The target is the chaperone FlgN from Plesiomonas shigelloides: MTLSINDLLEQQQQTLLALDPLIEQELQALIAHDAEQIQALSEQKNQLLQTLQQGDQAIAAHPERSQLLADDPRLVAIRQSLSSCQTRNALLGEVMKEARISLSRLESQLMAIRGKEMMTYDAEGRTRNTSTLGNNVRV

The starting minibinder: SELLEALRQFKREMEEFFSRVDDRLDRGDFPDADSIREAMRSVLDTLDELIRMVEDGVAQSEVVDAAEELVDFLYTLANAY

The predicted pose of the binder on its target:
């Protein structure tokens, strides 16, 4: 006999509670510009989101599901919490999807600017359109 | 210059984009709204610094390098979502 439906519900609640601090930590890592931390936190977050999806599927298919009222208060509360987290994650995803378009354009513009600078370098062979100007300015 | 216009265009696009996000944060029940606003502000501040570097005559290759670091960081963030 595997987990009861009540055990599955409890697991879903614990997973939802663990998700919020990871999202907060990702935002803090953004402010610190810590790419490695963002990557690590994103992986942990995605694992928890996958766990939530699998748990939701397991509850829906569970033999004991019919023993619960459709509007069981525990099920309603878990669904509301999951919906809230999914809505917030969807907002962030929409934000980053739009940003990707602008990022791609800027990346292409920077590559073109760098390519023109490198061609000037190659064409002259001796030009110092490089760090000579910033040679003694920054530490 | 081509670099200055590229950075200004990107900043304008981010400002319009972040303004729409900020409106949704105001209407929604998002417990981390202040953190999201701070992250968006951090991106805009970095863009302002890059623009100022160009205006101050910092070498174009140095500004391009810093801008590419920002782009790479933002791609990492985008891949997280």
């Amino acid at each position: 006999m595997t987990l009861s439906i009540n055990d599955l519900l409890e697991q879903q609640q614990q997973t939802l509670l663990a998700l919020d601090p990871l999202i907060e930590q990702e935002l803090q890592a953004l402010i610190a510009h810590d790419a490695e931390q963002i990557q690590a936190l994103s992986e942990q977050k995605n694992q928890l989101l996958q766990t939530l999806q699998q748990g939701d599927q397991a509850i829906a298919a569970h033999p004991e599901r019919s023993q619960l009222l459709a509007d069981d208060p525990r099920l309603v509360a878990i669904r509301q919490s999951l919906s809230s987290c999914q809505t917030r994650n969807a907002l962030l995803g929409e934000v980053m999807k739009e940003a990707r378009i602008s990022l791609s354009r800027l990346e292409s513009q920077l590559m073109a600017i760098r390519g023109k600078e490198m061609m000037t370098y190659d064409a002259e062979g001796r030009t110092r359109n490089t760090s000579t100007l910033g040679n003694n300015v920054r530490v | 210059s081509e670099l200055l216009e590229a950075l200004r265009q990107f900043k304008r696009e981010m400002e319009e984009f972040f303004s729409r996000v900020d409106d949704r944060l105001d209407r929604g029940d998002f417990p981390d709204a202040d953190s999201i606003r701070e992250a968006m502000r951090s991106v805009l501040d970095t863009l302002d610094e890059l623009i100022r570097m160009v205006e101050d005559g910092v070498a174009q290759s140095e500004v391009v390098d810093a801008a590419e670091e920002l782009v790479d960081f933002l791609y990492t963030l985008a891949n997280a979502y």

All structures, and every verdict on whether a swap strengthened, weakened or maintained binding, were computed rather than measured.

The first variant put glutamate in place of both Gln60 and Val64, which had rested against FlgN's Ile113 and Leu110, respectively. Binding was expected to stay about the same. Glu64 formed a salt bridge with the target's Arg114, but both new acids sat near its Glu117, so repulsion may have offset attraction.

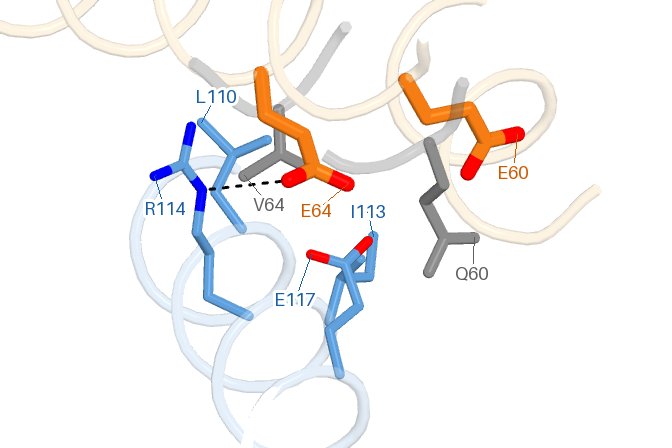
Glutamates (orange) in place of Gln60 and Val64 (gray), with target Leu110, Ile113, Arg114 and Glu117 (blue). Each close-up shows one of several predicted models, with close polar atoms joined by dashes; the discussion ignores those that don't recur across predictions.

Next came glutamate in place of Ile51 and Gln60, and threonine in place of Tyr75. Ile51 had no stable target partner, while Tyr75 touched FlgN's Leu103 and hydrogen-bonded to its Glu107 and Ser104 backbone. The swaps were expected to make little difference. Threonine gave up those bonds, suggesting they were dispensable.

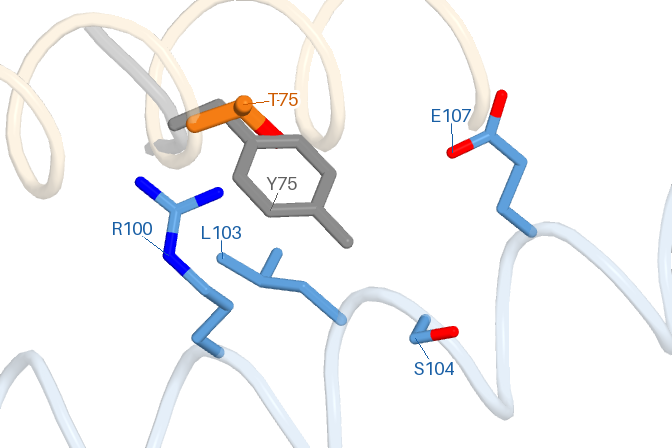
Threonine in place of Tyr75, with target Leu103, Ser104 and Glu107.

Another variant used glutamine in place of Ser35, asparagine in place of Tyr75 and serine in place of Thr76. Ser35 had touched FlgN's Leu27, and Thr76 its Ile38. Predicted binding held steady. Gln35 kept its partner, Ser76 met the target's Ala35, and Asn75 only grazed the surface, again suggesting the ring was optional.

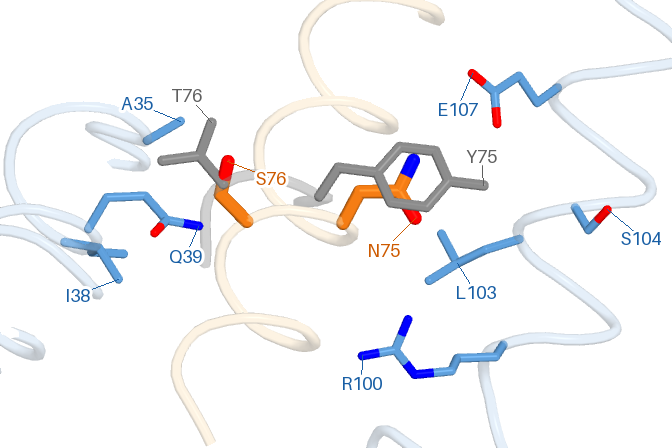
Asparagine and serine in place of Tyr75 and Thr76, with target Ala35, Ile38, Leu103 and Glu107.

Tryptophan in place of Leu7 and tyrosine in place of Glu62 changed residues with no lasting hold on FlgN. The pair was expected to hurt. Trp7 reached the target's Leu106, while Tyr62 found no partner. The contacts did not explain the loss.

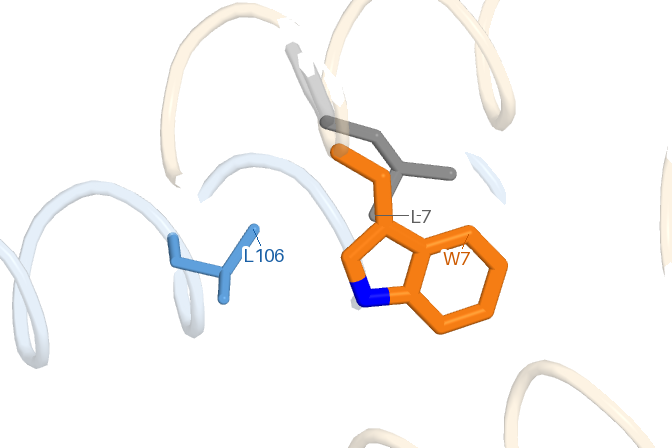
Tryptophan in place of Leu7, with target Leu106.

Methionine went in place of Leu3, tyrosine in place of Asp32 and aspartate in place of Asn79. The originals had contacted FlgN's Ile113, Arg88 and Arg100, respectively. The expected effect was neutral. Met3 added the target's Leu110, Tyr32 traded a salt bridge for its Asp20, Ile23 and Leu27, and Asp79 paired with its Arg100. Gains and losses perhaps balanced.

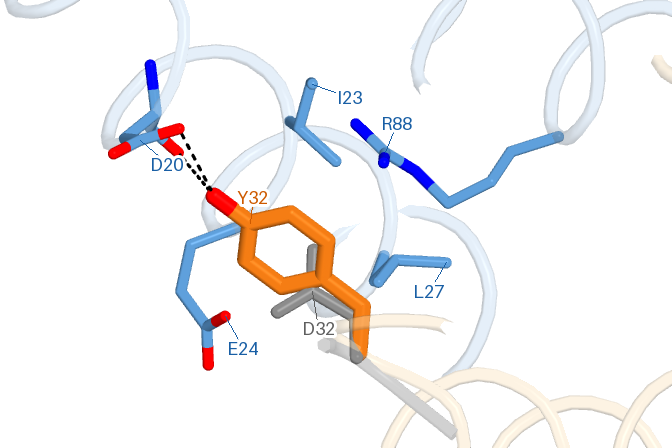
Tyrosine in place of Asp32, with target Asp20, Ile23, Leu27 and Arg88.

Isoleucine in place of Phe17 altered a first-helix residue lying against FlgN's Glu98 and Ala99. This swap was expected to help, and the variant became the template. Isoleucine kept the same partners, while the backbone of binder Ala80 gained a hydrogen bond to the target's Ser42. A compact, branched side chain may have fitted better in this setting, though the local contacts offered no clear reason.

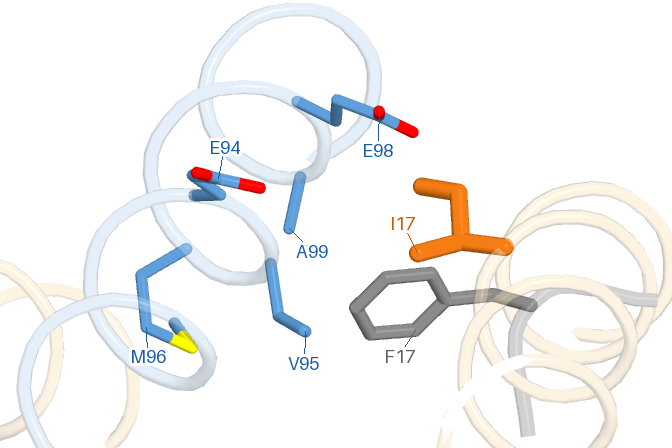
Isoleucine in place of Phe17, with target Val95, Glu98 and Ala99.

That template received asparagine in place of Phe10, tryptophan in place of Tyr75 and glutamine in place of Asn79. Phe10 had nestled among FlgN's Ser102, Leu103 and Leu106; the others bonded to its Glu107 and Arg100. No real change in binding was predicted. Asn10 hydrogen-bonded to the target's Ser102, Gln79 drew back, and Trp75 spread over the target's Arg100, Leu103 and Ser104, possibly compensating for lost packing.

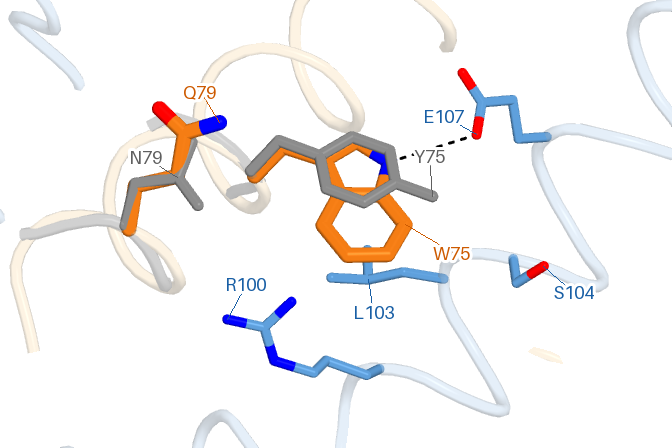
Tryptophan and glutamine in place of Tyr75 and Asn79, with target Arg100, Leu103, Ser104 and Glu107.

Arginine in place of Tyr75 removed the ring beside FlgN's Leu103 and Glu107. It was expected neither to help nor to hurt. Arginine made a salt bridge to that glutamate, but binder Ala78 and Asn79 lost contacts with the target's Arg100, perhaps cancelling the benefit.

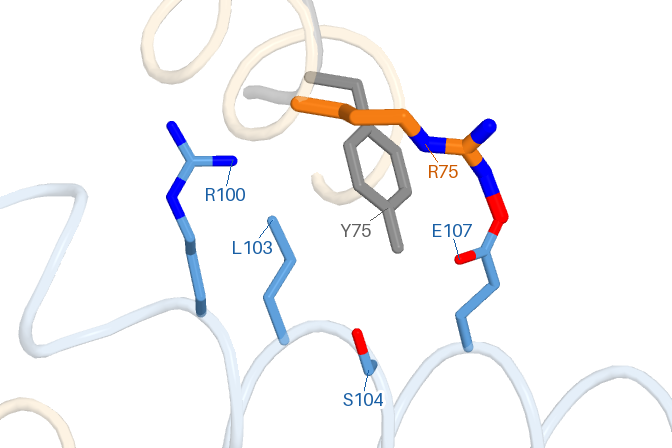
Arginine in place of Tyr75, with target Arg100, Leu103 and Glu107.

Phenylalanine returned in place of Ile17, with leucine in place of Thr76 and alanine in place of Leu77. Thr76 had touched FlgN's Ala35, and Leu77 its Leu30 and Met96. Expected binding was little changed. Phe17 and Leu76 kept their predecessors' partners, while Ala77 scarcely reached the target. Isoleucine's earlier advantage may therefore have depended on context.

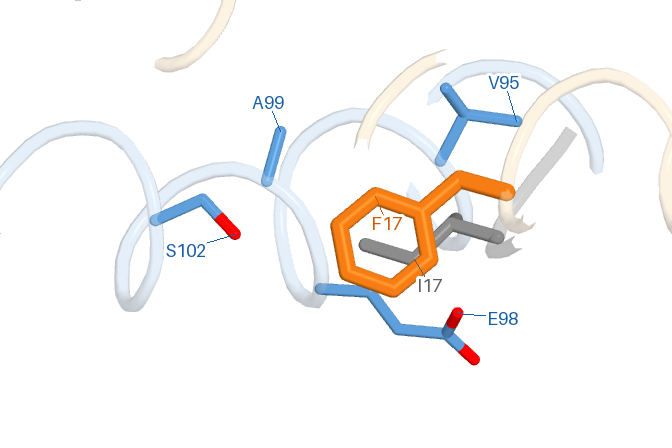
Phenylalanine in place of Ile17, with target Glu98 and Ala99.

Leucine in place of Thr76 was also tried with methionine in place of Leu77, facing the same FlgN patch of Ala35, Leu30 and Met96. The prediction was a tie with the template. Those contacts survived, probably because flexible, nonpolar methionine can stand in for leucine.

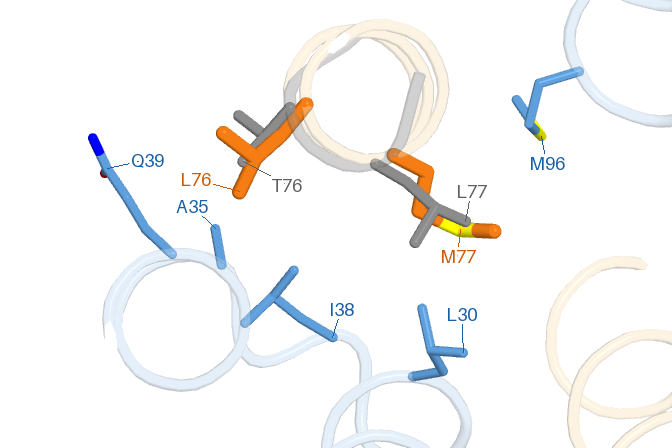
Leucine and methionine in place of Thr76 and Leu77, with target Leu30, Ala35 and Met96.

Glutamine in place of Glu13 came with lysine in place of Ala80. Both originals hydrogen-bonded to FlgN's Ser102, and Glu13 formed a salt bridge with its Arg105. Binding was expected to be preserved. Lys80 lost its backbone bond, but Gln13 hydrogen-bonded to both target residues, suggesting a neutral polar group could serve there.

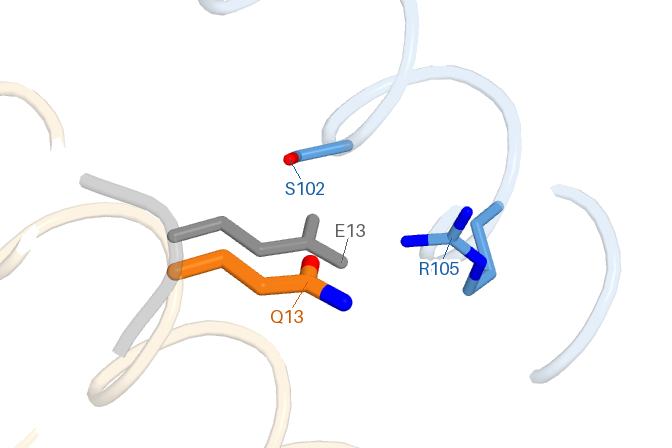
Glutamine in place of Glu13, with target Ser102 and Arg105.

The next variant had alanine in place of Ser61, which grazed FlgN's Glu117, and isoleucine in place of Ala78, which sat against its Met96 and Arg100. Neither gain nor loss was expected overall. Both positions kept their neighbors, though binder Asn79 lost its hydrogen bond. Position 78 apparently had room for extra bulk.

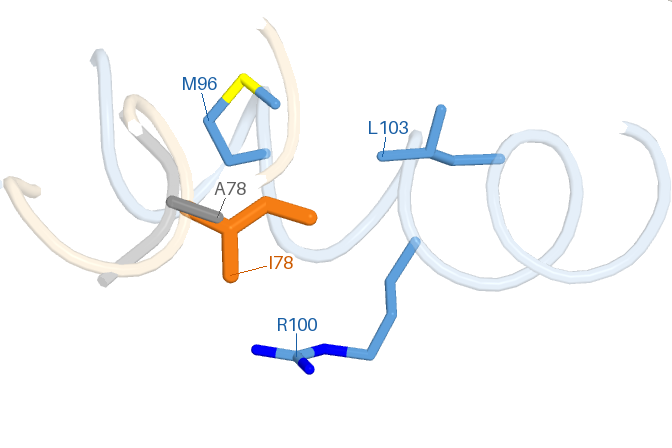
Isoleucine in place of Ala78, with target Met96 and Arg100.

Tryptophan went in place of Phe10, beside FlgN's Ser102, Leu103 and Leu106, and alanine in place of Arg24, which touched its Leu91 and paired with its Glu94. Together they were expected to hurt. Trp10 added a hydrogen bond, but Ala24 made no salt bridge, and binder Met14 and Ile17 slipped off the target's Ala99. The larger ring may have propped the helix away, although neither swap was tested alone.

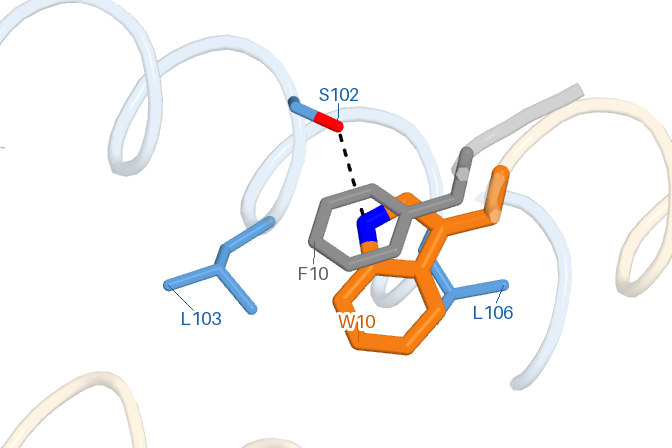
Tryptophan in place of Phe10, with target Ser102, Leu103 and Leu106.

Alanine in place of Glu13, the partner of FlgN's Ser102 and Arg105, accompanied isoleucine in place of Phe30, a loop residue against its Thr87 and Leu91. The combination was expected to help and became the template. Both new side chains only brushed the target, while binder Gln9 gained a hydrogen bond to FlgN's Gln109. These contacts left the improvement largely unexplained.

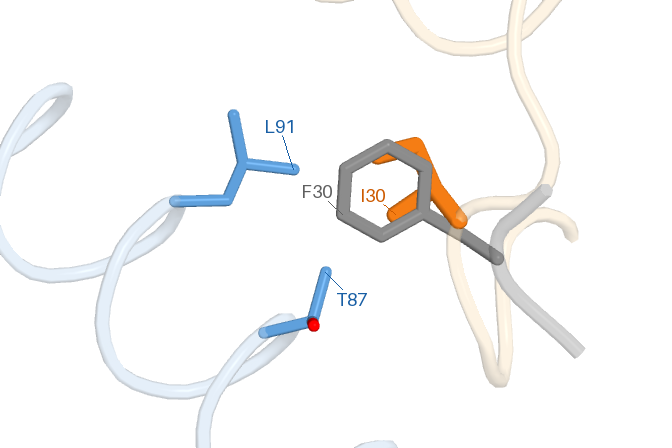
Isoleucine in place of Phe30, with target Thr87 and Leu91.

Then came isoleucine in place of Met14 and asparagine in place of Ile36, residues that had leaned on FlgN's Ala99 and Arg88, respectively. These swaps were expected to hurt. Both replacements made only glancing contact, so weaker nonpolar packing at either site could have been responsible.

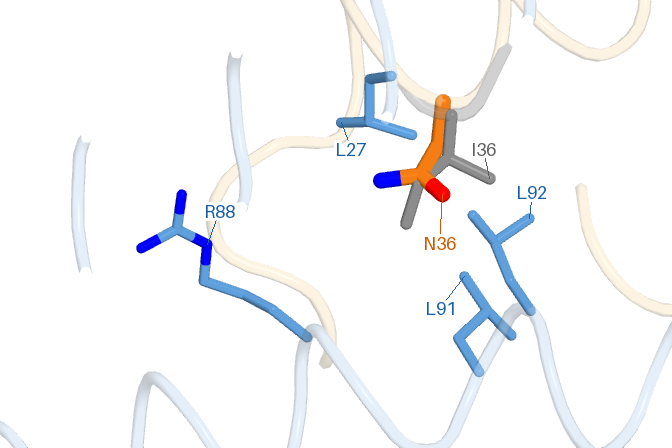
Asparagine in place of Ile36, with target Leu27, Arg88, Leu91 and Leu92.

Glutamate returned in place of Ala13, alongside alanine in place of Val21 and arginine in place of Ser35. Ala13 had skimmed FlgN's Ser102, Val21 touched its Leu91 and Val95, and Ser35 its Leu27. Expected to help, this set became the template. Glu13 regained its bonds, and Arg35 formed a salt bridge with the target's Glu24. Ala21 made little contact, but binder Phe18, Leu25 and Ile36 settled onto valine's former partners. Charge pairing and closer packing may both have contributed, despite binder Arg24 losing its salt bridge.

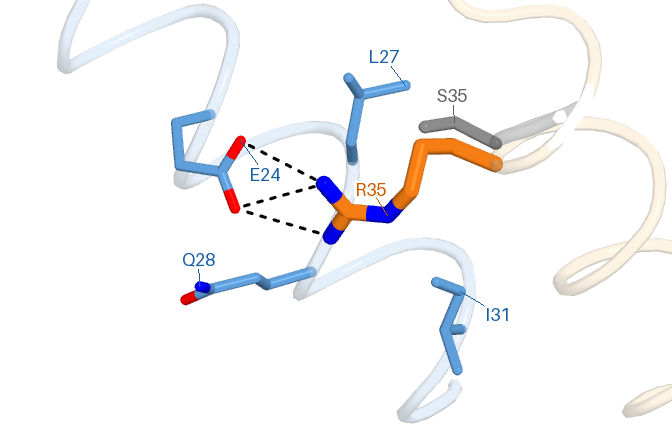
Arginine in place of Ser35, with target Glu24 and Leu27.

Methionine in place of Ala67 lengthened a side chain facing FlgN's Leu110. Predicted binding stayed level. Met67 also reached the target's Leu106, but binder Val71 lost its hold there, so packing was probably just redistributed.

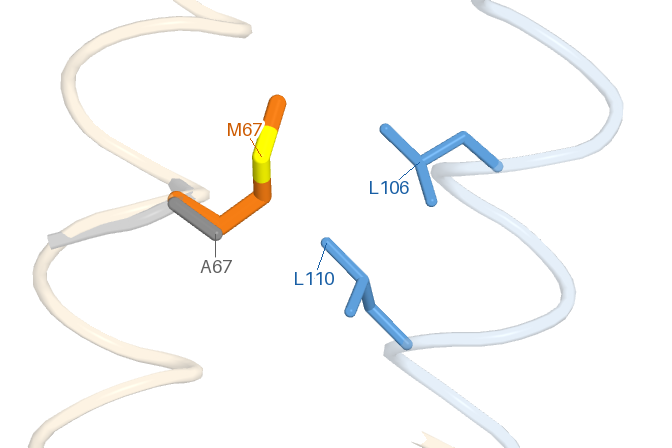
Methionine in place of Ala67, with target Leu106 and Leu110.

Valine in place of Ile17 was combined with lysine in place of Ala21 and serine in place of Ile30. Ile17 had covered FlgN's Val95, Glu98 and Ala99, while the others lightly touched its Leu91. This variant was expected to hurt badly. Lys21 formed salt bridges with the target's Glu94 and Glu98, but Val17 no longer reached its Ala99 and Ser30 had no stable contact. The new charge pairs perhaps could not repay disturbed nonpolar packing, though no single swap could be blamed.

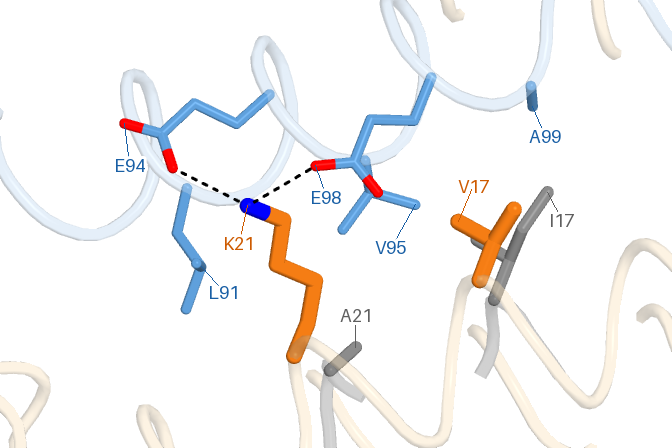
Valine and lysine in place of Ile17 and Ala21, with target Glu94, Val95, Glu98 and Ala99.

The best design carried isoleucine in place of Phe17 and Phe30, alanine in place of Val21 and arginine in place of Ser35. It had a confidently modelled interface and was predicted to bind far better than the start: SELLEALRQFKREMEEIFSRADDRLDRGDIPDADRIREAMRSVLDTLDELIRMVEDGVAQSEVVDAAEELVDFLYTLANAY

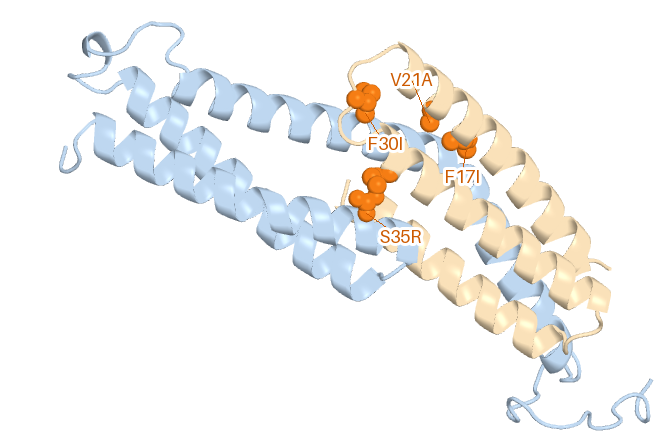
The final complex, with FlgN pale blue, the binder pale orange and side chains differing from the start as orange spheres.

The predictions favor a close nonpolar fit along FlgN's helix from Leu91 to Leu110, supplied by binder Phe10, Met14, Ile17, Phe18, Leu25, Ile36, Val71 and Leu74, while Phe73 and Leu77 cover the target's Leu30. They lean toward compact hydrophobic residues at binder positions 17, 21 and 30, though the latter two changed only alongside other swaps. Around this core they favor complementary charges: binder Glu13 opposite the target's Arg105, and binder Arg35 opposite its Glu24.

Binder positions 67 and 75 through 80 tolerated varied side chains without predicted gain. The combinations to avoid were those that included tryptophan at 7 or 10, or put polar residues at 21, 30 or 36, even when they added hydrogen bonds or salt bridges.